# Redesigning a nanobody against a DUF4142 domain-containing protein

The target, a DUF4142 domain-containing protein: MFRTTKLFASVALIAIALGARADDKPAADQPFDDATFVKKAAIGGMYEVQVGKAVAPQAKNDDVKKFAEKMVKDHTTANEELKAAALSAGIPVPTKLDDKHQQKFESFKSYKGTNLDQDYVKDMVKDHEEDVALFTRASKEAKDAAIKNFATKTLPTLQKHLEMVKKLDK

The starting nanobody, numbered sequentially rather than by an antibody scheme: DVQLVESGGGVVQPGGSLRLSCVASGYTSGTQGYGWYRQAPGKEREKVAHIINDGKTFYADSAKGRFTISRDESKNTVYLQMNSLRPEDTAAYYCRALTSDDDGSYWGQGTLVTVSS

In silico complex, binder last:
Amino acid sequence: MFRTTKLFASVALIAIALGARADDKPAADQPFDDATFVKKAAIGGMYEVQVGKAVAPQAKNDDVKKFAEKMVKDHTTANEELKAAALSAGIPVPTKLDDKHQQKFESFKSYKGTNLDQDYVKDMVKDHEEDVALFTRASKEAKDAAIKNFATKTLPTLQKHLEMVKKLDK
Amino acid sequence: DVQLVESGGGVVQPGGSLRLSCVASGYTSGTQGYGWYRQAPGKEREKVAHIINDGKTFYADSAKGRFTISRDESKNTVYLQMNSLRPEDTAAYYCRALTSDDDGSYWGQGTLVTVSS
């Protein structure tokens, strides 16, 4: 009879448990890192373009439609500028959404309900609050000059987007 | 997976020249570019130069005017031509493949460059 499974489980569980994820600190408490900024900004920008393309033809409110179209235009430009800055710094750029943003995009693409405009506007308020915080921090703390300049240049546009979408949030 | 093998390091006198080579193999179609980094003993690894897929090149201030990065796509090889070498260029030189994977970090084993009189 082979009685070795308990020893393997004990050793593996101890090592895995010590490596198990503890409660993460809030993002503001972690050291700033240029590569982490690039990853978050690229994923967020791709998401805003993809969701904007999905929502614009479905929106019933003209101001929401125009906002979605502006998200596609402005974030397409910002995504190209981010890529140029990141690659000049030797920082690779994600080309796919993460699982969280992919799931959110799919829910808007195949929206089932009566409140698309309101759901999109609420999502875009939260999304741009996160963007403004992220880019504000990068504009002060980025170590690579191209990354810092990109964040500084783009931040006013993100602030304007947030102002616009907050006016749509009723 | 990308594998990178550097060569061309050695000992040269100040003012001398070396050409480093980095041969890339494996899954290279997913790369966004290549770079050269260096690390002197007891110091942090630092960027030297990058070449991205469209052929654009970027240089650290310490390398501008003296170093040239280039790529021969037919050989999957990235070069660093180093001219007017100085003692402060003494370091291990590493090739890096830039990828969109999680951490984007494929590195060679390094090649040693020593500049001394």

All structures and binding outcomes here were predicted by computation, and none was measured.

1. F58W replaced a phenylalanine in the binder's CDR2 that rested against target S88. With F58W in place, the binder was predicted to fall far short of the starting design, which remained the template. No reliable bound arrangement emerged, perhaps because the larger double ring of tryptophan did not fit against the target helix.

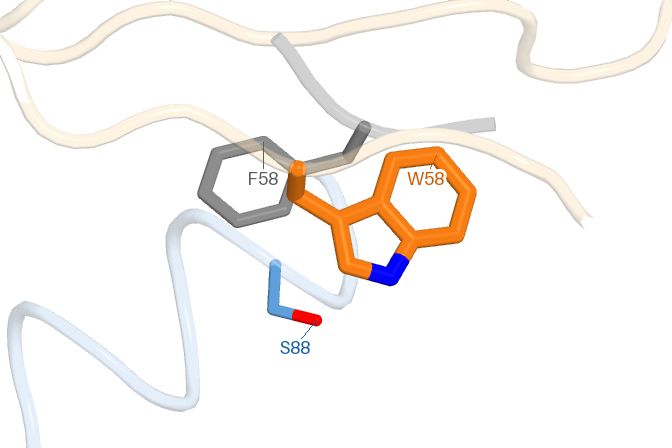
F58W beside target S88, with the old side chain in gray, the new one in orange and the target in blue. In every panel, a dashed line is a polar contact in that particular model; some don't hold up in repeat predictions, and the text doesn't count them.

2. Q32M+S100L changed two loops. In CDR1, Q32 lay against target L87 and P92 and hydrogen-bonded to the V93 backbone, while S100 in CDR3 only grazed target P92 through T95. The pair was predicted to make the binder far less potent, and the complex could not be modelled with confidence. Methionine lacks glutamine's hydrogen-bonding amide, a plausible cost, though the bulkier leucine may also have mattered.

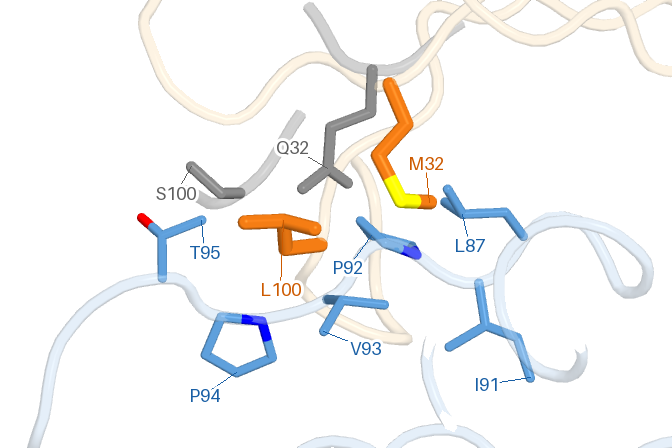
Q32M+S100L overlaid on the template's pose, with target L87 and I91 through T95.

3. F58P+T99W replaced the ring on target S88 and a CDR3 threonine that brushed target P92. As I read the prediction, this was a large loss for binding. The variant found no convincing position on the target. Proline removes the aromatic surface and constrains the backbone, while tryptophan adds considerable bulk, so either could have been responsible.

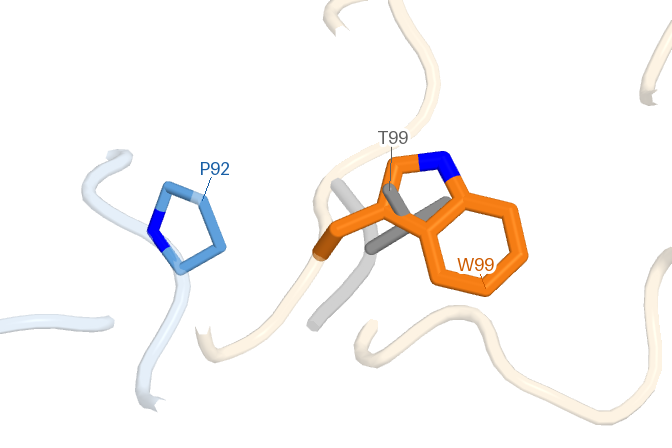
T99W overlaid on the template's pose, near target P92.

4. H50S+I52F altered two CDR2 residues, which sat against target G90 and L87 respectively. The computed call was that binding was sharply down, with no trustworthy complex to inspect. Shrinking one side chain while enlarging its neighbour may have spoiled the fit where the target's helix gives way to a loop.

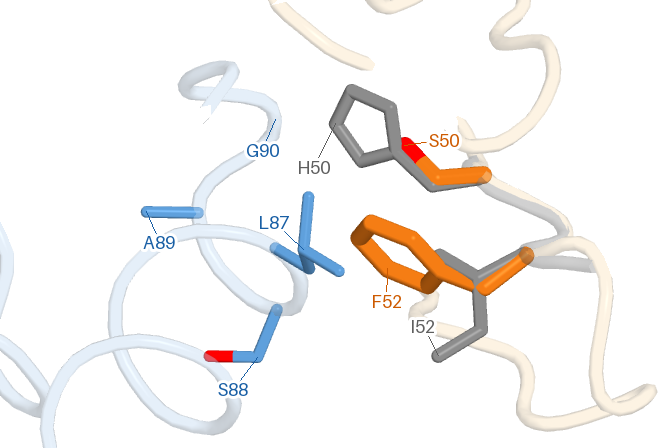
H50S+I52F overlaid on the template's pose, with target L87 through G90.

5. D101E lengthened a CDR3 aspartate that had no lasting contact with the target. In summary, the predicted change was neutral, and the template was kept. Glutamate found no steady partner either, so keeping the charge at an unengaged position probably altered little.

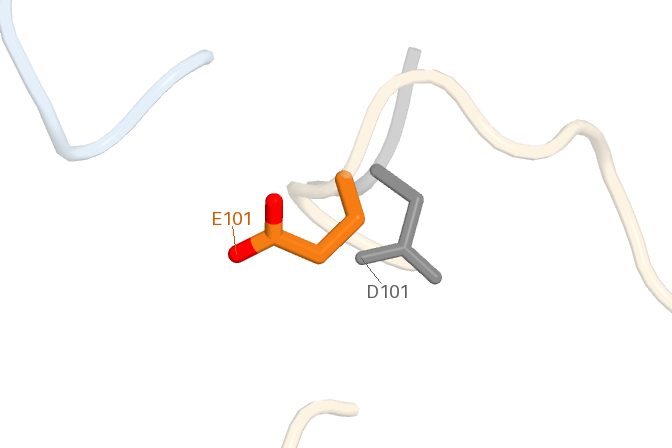
D101E, with no target residue close enough to be drawn.

6. R96M+L98H replaced two CDR3 residues that met target G90, R96 through a hydrogen bond to its backbone and L98 through packing. The modelled interaction suffered badly, leaving no dependable binding pose. Putting a polar histidine in place of a nonpolar packing residue may have hurt, but its effect could not be separated from that of the methionine.

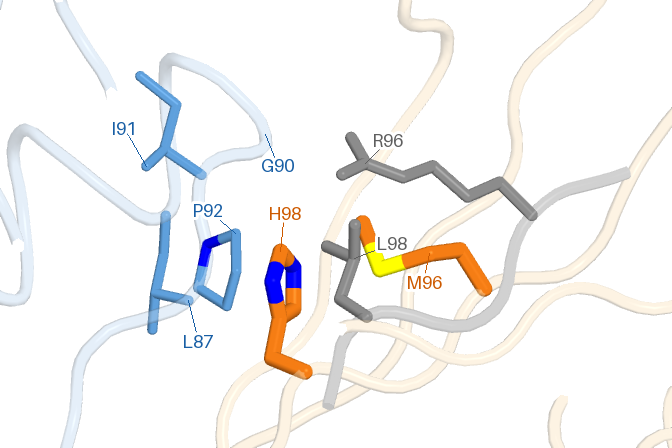
R96M+L98H with target L87, G90, I91 and P92.

7. F58S+S100I exchanged the ring on target S88 and the serine that skimmed target P92 through T95. With both in place, the binder was predicted to underperform the template by a wide margin, and its placement was uncertain. Serine offers little of phenylalanine's packing surface, and a branched isoleucine might have crowded the target loop.

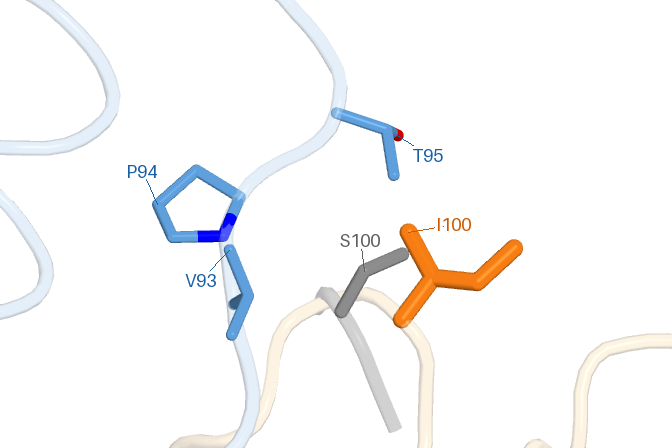
S100I overlaid on the template's pose, with target V93, P94 and T95.

8. H50M replaced the histidine lying against target G90. It was predicted to make the binder more potent, and this variant became the template. M50 still touched G90, but the binder shifted, and its framework residue K47 gained a hydrogen bond to the backbone of target S88. Glycine has no side chain, and a flexible, nonpolar partner may have settled against it more easily than a polar ring.

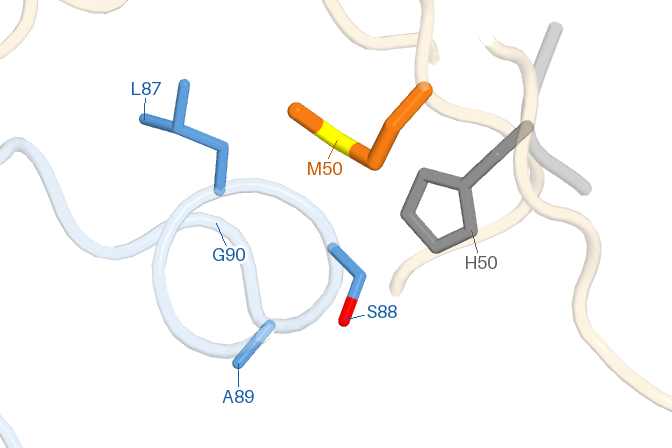
H50M with target L87, S88, A89 and G90.

9. R96H+D102M changed the arginine bonded to the backbone of target G90 and a CDR3 aspartate. D102 had originally formed a salt bridge with target K39 but had no steady contact in this template. To my eye, the prediction showed a loss for binding. The pose moved, H96 only grazed G90, and M102 found no partner. Histidine may have fitted poorly, or the methionine may have left nonpolar surface exposed for no return.

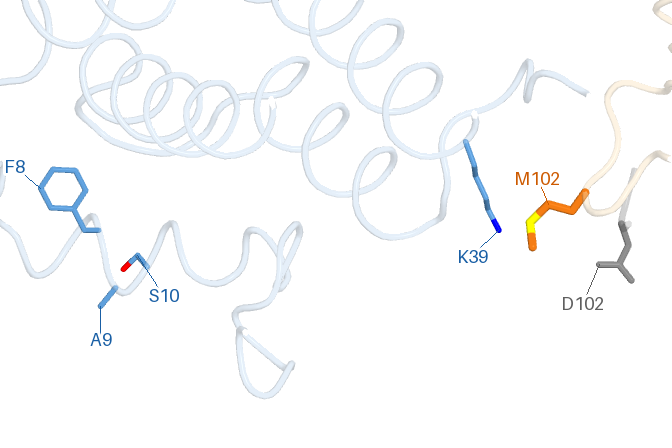
D102M with target F8, A9, S10 and K39.

10. Q32M, this time alone, replaced the glutamine that touched target L87 and V93 and hydrogen-bonded to the V93 backbone. The call here was that predicted binding dropped steeply. No credible complex was obtained. Methionine is close to glutamine in size, which suggests that the polar amide, able to pair with the target's backbone, was the important feature.

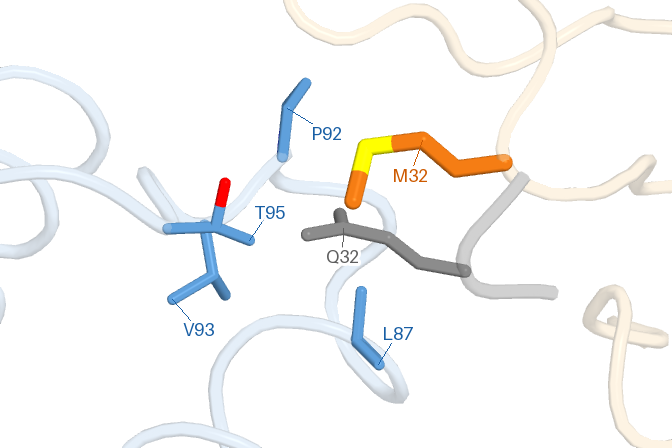
Q32M with target L87, P92, V93 and T95.

11. M50L+S100G replaced the methionine on target G90 and the serine that by now rested against target T95. The computed verdict was an improvement, and both replacements entered the template. In a shifted pose, L50 kept the G90 contact and G100 made a backbone-to-backbone hydrogen bond with T95, although binder K47 lost its bond to target S88. Glycine may have let the two main chains approach more closely, but leucine could share the credit.

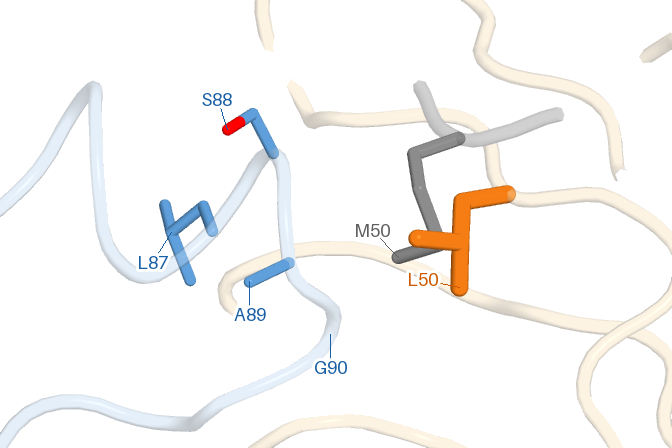
M50L with target L87, S88, A89 and G90.

12. Q32I+I52R changed two residues that leaned on target L87, with Q32 also bonded to the backbone of target V93. The predicted interaction suffered severely, and the binder could not be placed reliably. Isoleucine cannot supply the side-chain hydrogen bond, and arginine brings a charge toward a nonpolar leucine. Either mismatch might have been enough.

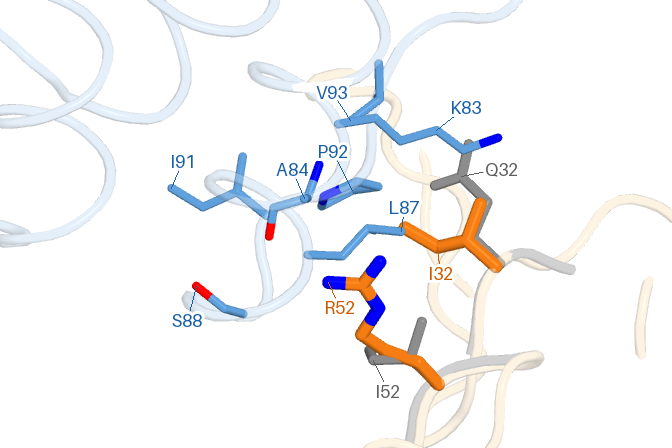
Q32I+I52R overlaid on the template's pose, with target residues including L87, S88, P92 and V93.

13. D102P+D103F replaced neighbouring CDR3 aspartates, neither in steady contact with the target. With the pair in place, the binder was predicted to outperform the template, and it took over that role. F103 lay against target K39, P92, V93 and P94, while P102 stayed unengaged. Binder Q32 gained packing with target V93, binder G100 another hydrogen bond to target T95, and binder D101 packing with target K96. Proline, valine and the carbon chain of lysine offer a nonpolar patch that likely suited the aromatic ring, and P102 may have helped by stiffening the loop.

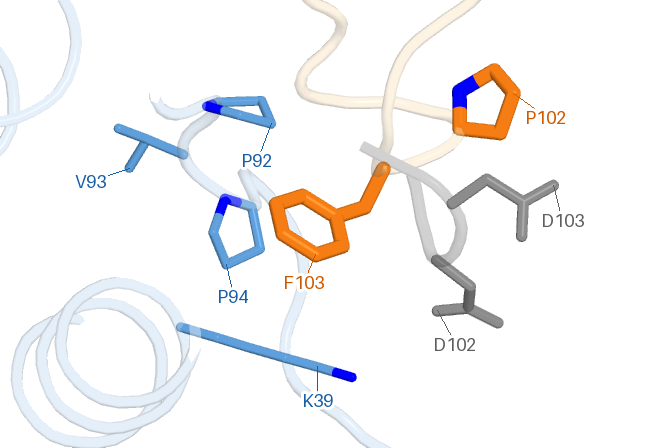
D102P+D103F with target K39, P92, V93 and P94, the earlier binder overlaid on the variant's pose.

14. G100D added a side chain to the glycine whose backbone hydrogen-bonded with target T95. This was expected to leave the binder less potent. D100 still bonded to T95, but the main-chain pairing was gone and the pose moved. Binder D101 lost its packing and salt bridge with target K96, and binder Q32 traded packing on target V93 for P92. New contacts from binder P102 to target A35 and K39 apparently did not compensate. The close approach to T95 probably depended on glycine's small size or flexibility.

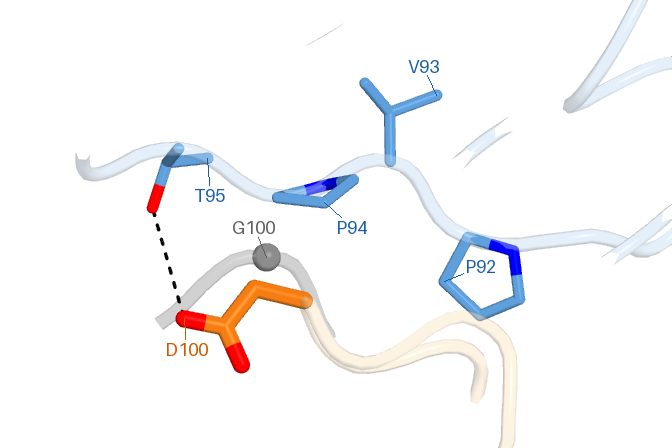
G100D with target P92 through T95.

15. F58M+S105K replaced the ring on target S88 and a CDR3 serine in light contact with target P92. The way I saw it, this was a predicted loss for binding. M58 still met S88, K105 had no steady partner, and the binder shifted. Its Q32, K47 and P102 gained contacts with target P92, S88 and A35 respectively, but its L50 left target G90 and its G100 lost the bonds to target T95. Those losses may explain the result, though which replacement caused them was unclear.

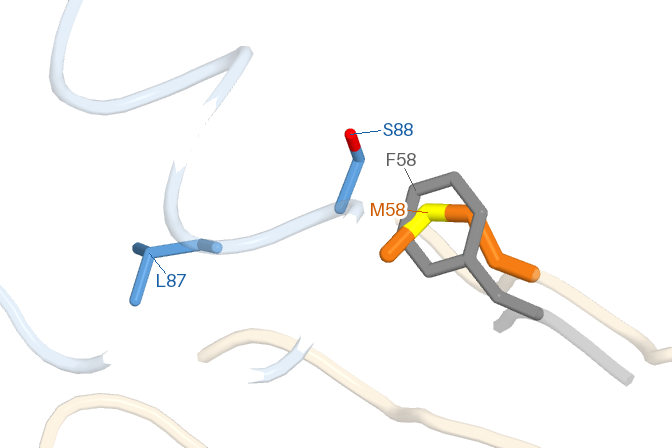
F58M with target L87 and S88.

16. D101E+G104R changed the aspartate that now packed against target K96 and formed a salt bridge with it, along with a CDR3 glycine that skimmed target P92. The call was that computed binding went down. E101 kept the packing but not the salt bridge, and R104 made only glancing contact with P92. Glutamate's extra length, harmless when this position was unengaged, may now have misplaced the charge, although arginine could also have disturbed the loop.

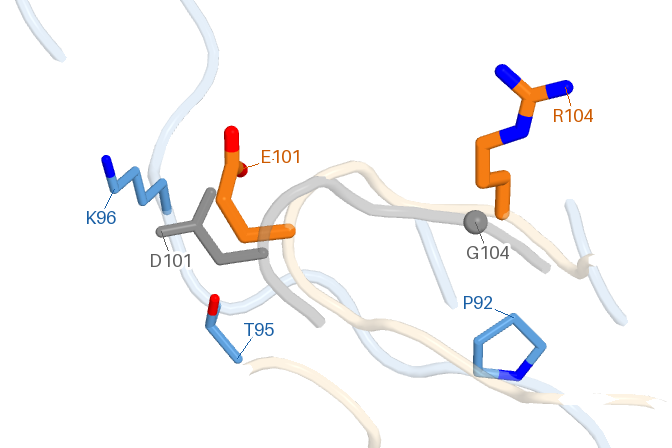
D101E+G104R with target P92, T95 and K96.

17. R96V removed the arginine that hydrogen-bonded to the backbone of target G90. In short, it was a predicted improvement, and it was carried into the template. V96 made no steady target contact, but binder K47 regained its hydrogen bond to the backbone of target S88. Trading one bond for another does not fully explain the gain. A compact valine, well suited to a beta strand, may have supported the base of CDR3 better than arginine or the methionine and histidine tried earlier.

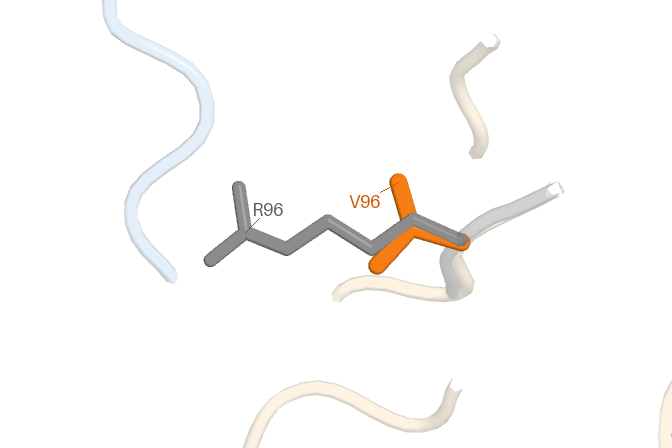
R96V, the earlier binder overlaid on the variant's pose, with no target residue close enough to be drawn.

18. I52V+F58Y trimmed the isoleucine on target L87 and added a hydroxyl to the ring on target S88. The modelled interaction was essentially unaffected, so the template stayed. Although the pose shifted, V52 and Y58 kept the same partners, probably because one remained branched and nonpolar and the other kept a single aromatic ring.

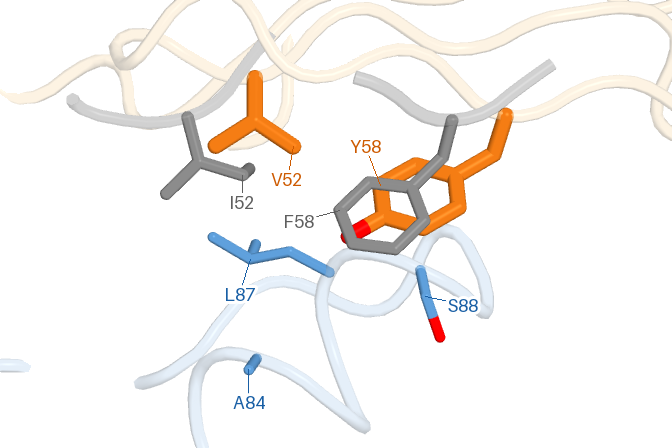
I52V+F58Y with target A84, L87 and S88.

The best design overall was variant 17, which carried H50L+R96V+S100G+D102P+D103F. It was predicted to bind far better than the starting nanobody, with a confidently modelled interface.

Its sequence: DVQLVESGGGVVQPGGSLRLSCVASGYTSGTQGYGWYRQAPGKEREKVALIINDGKTFYADSAKGRFTISRDESKNTVYLQMNSLRPEDTAAYYCVALTGDPFGSYWGQGTLVTVSS

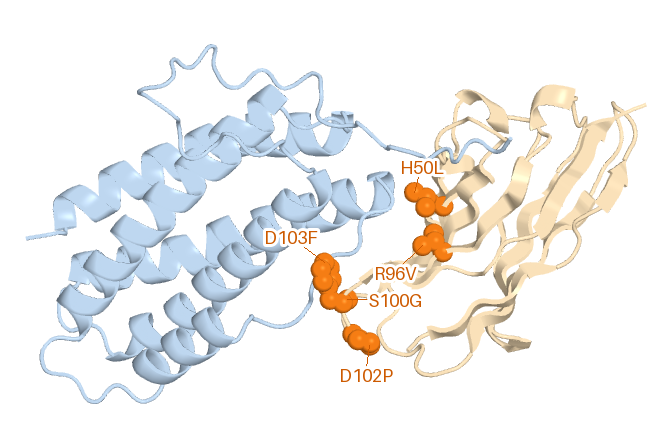
The whole final complex, with the target in pale blue, the binder in pale orange and the side chains that differ from the start as orange spheres.

The predictions favored a binder that followed the target from the helix end at L87 and S88 along the loop from G90 to K96, pairing with its backbone and covering its nonpolar side chains. For the polar contacts, they favored a glutamine at binder position 32 for the backbone of target V93, a glycine at 100 for target T95, and an aspartate at 101 for target K96. Binder K47 added a bond to the backbone of target S88, though that bond appeared in variants predicted to be worse as well as better.

For packing, the preferred binder had a leucine at 50 against target S88 and G90, isoleucine or valine at 52 against target L87, and phenylalanine or tyrosine at 58 against target S88. Its L98 covered target L87, G90 and P92, and its F103, introduced together with P102, covered target K39 and P92 through P94. At binder position 96, valine was favored even without a steady contact.

The clearest things to avoid, each predicted to weaken binding on its own, were methionine in place of the binder's Q32 amide, tryptophan at 58 and aspartate at 100. Non-aromatic residues at 58, large ones at 52 and histidine at 98 also fared poorly in the predictions, but only alongside other replacements, so those warnings are less certain.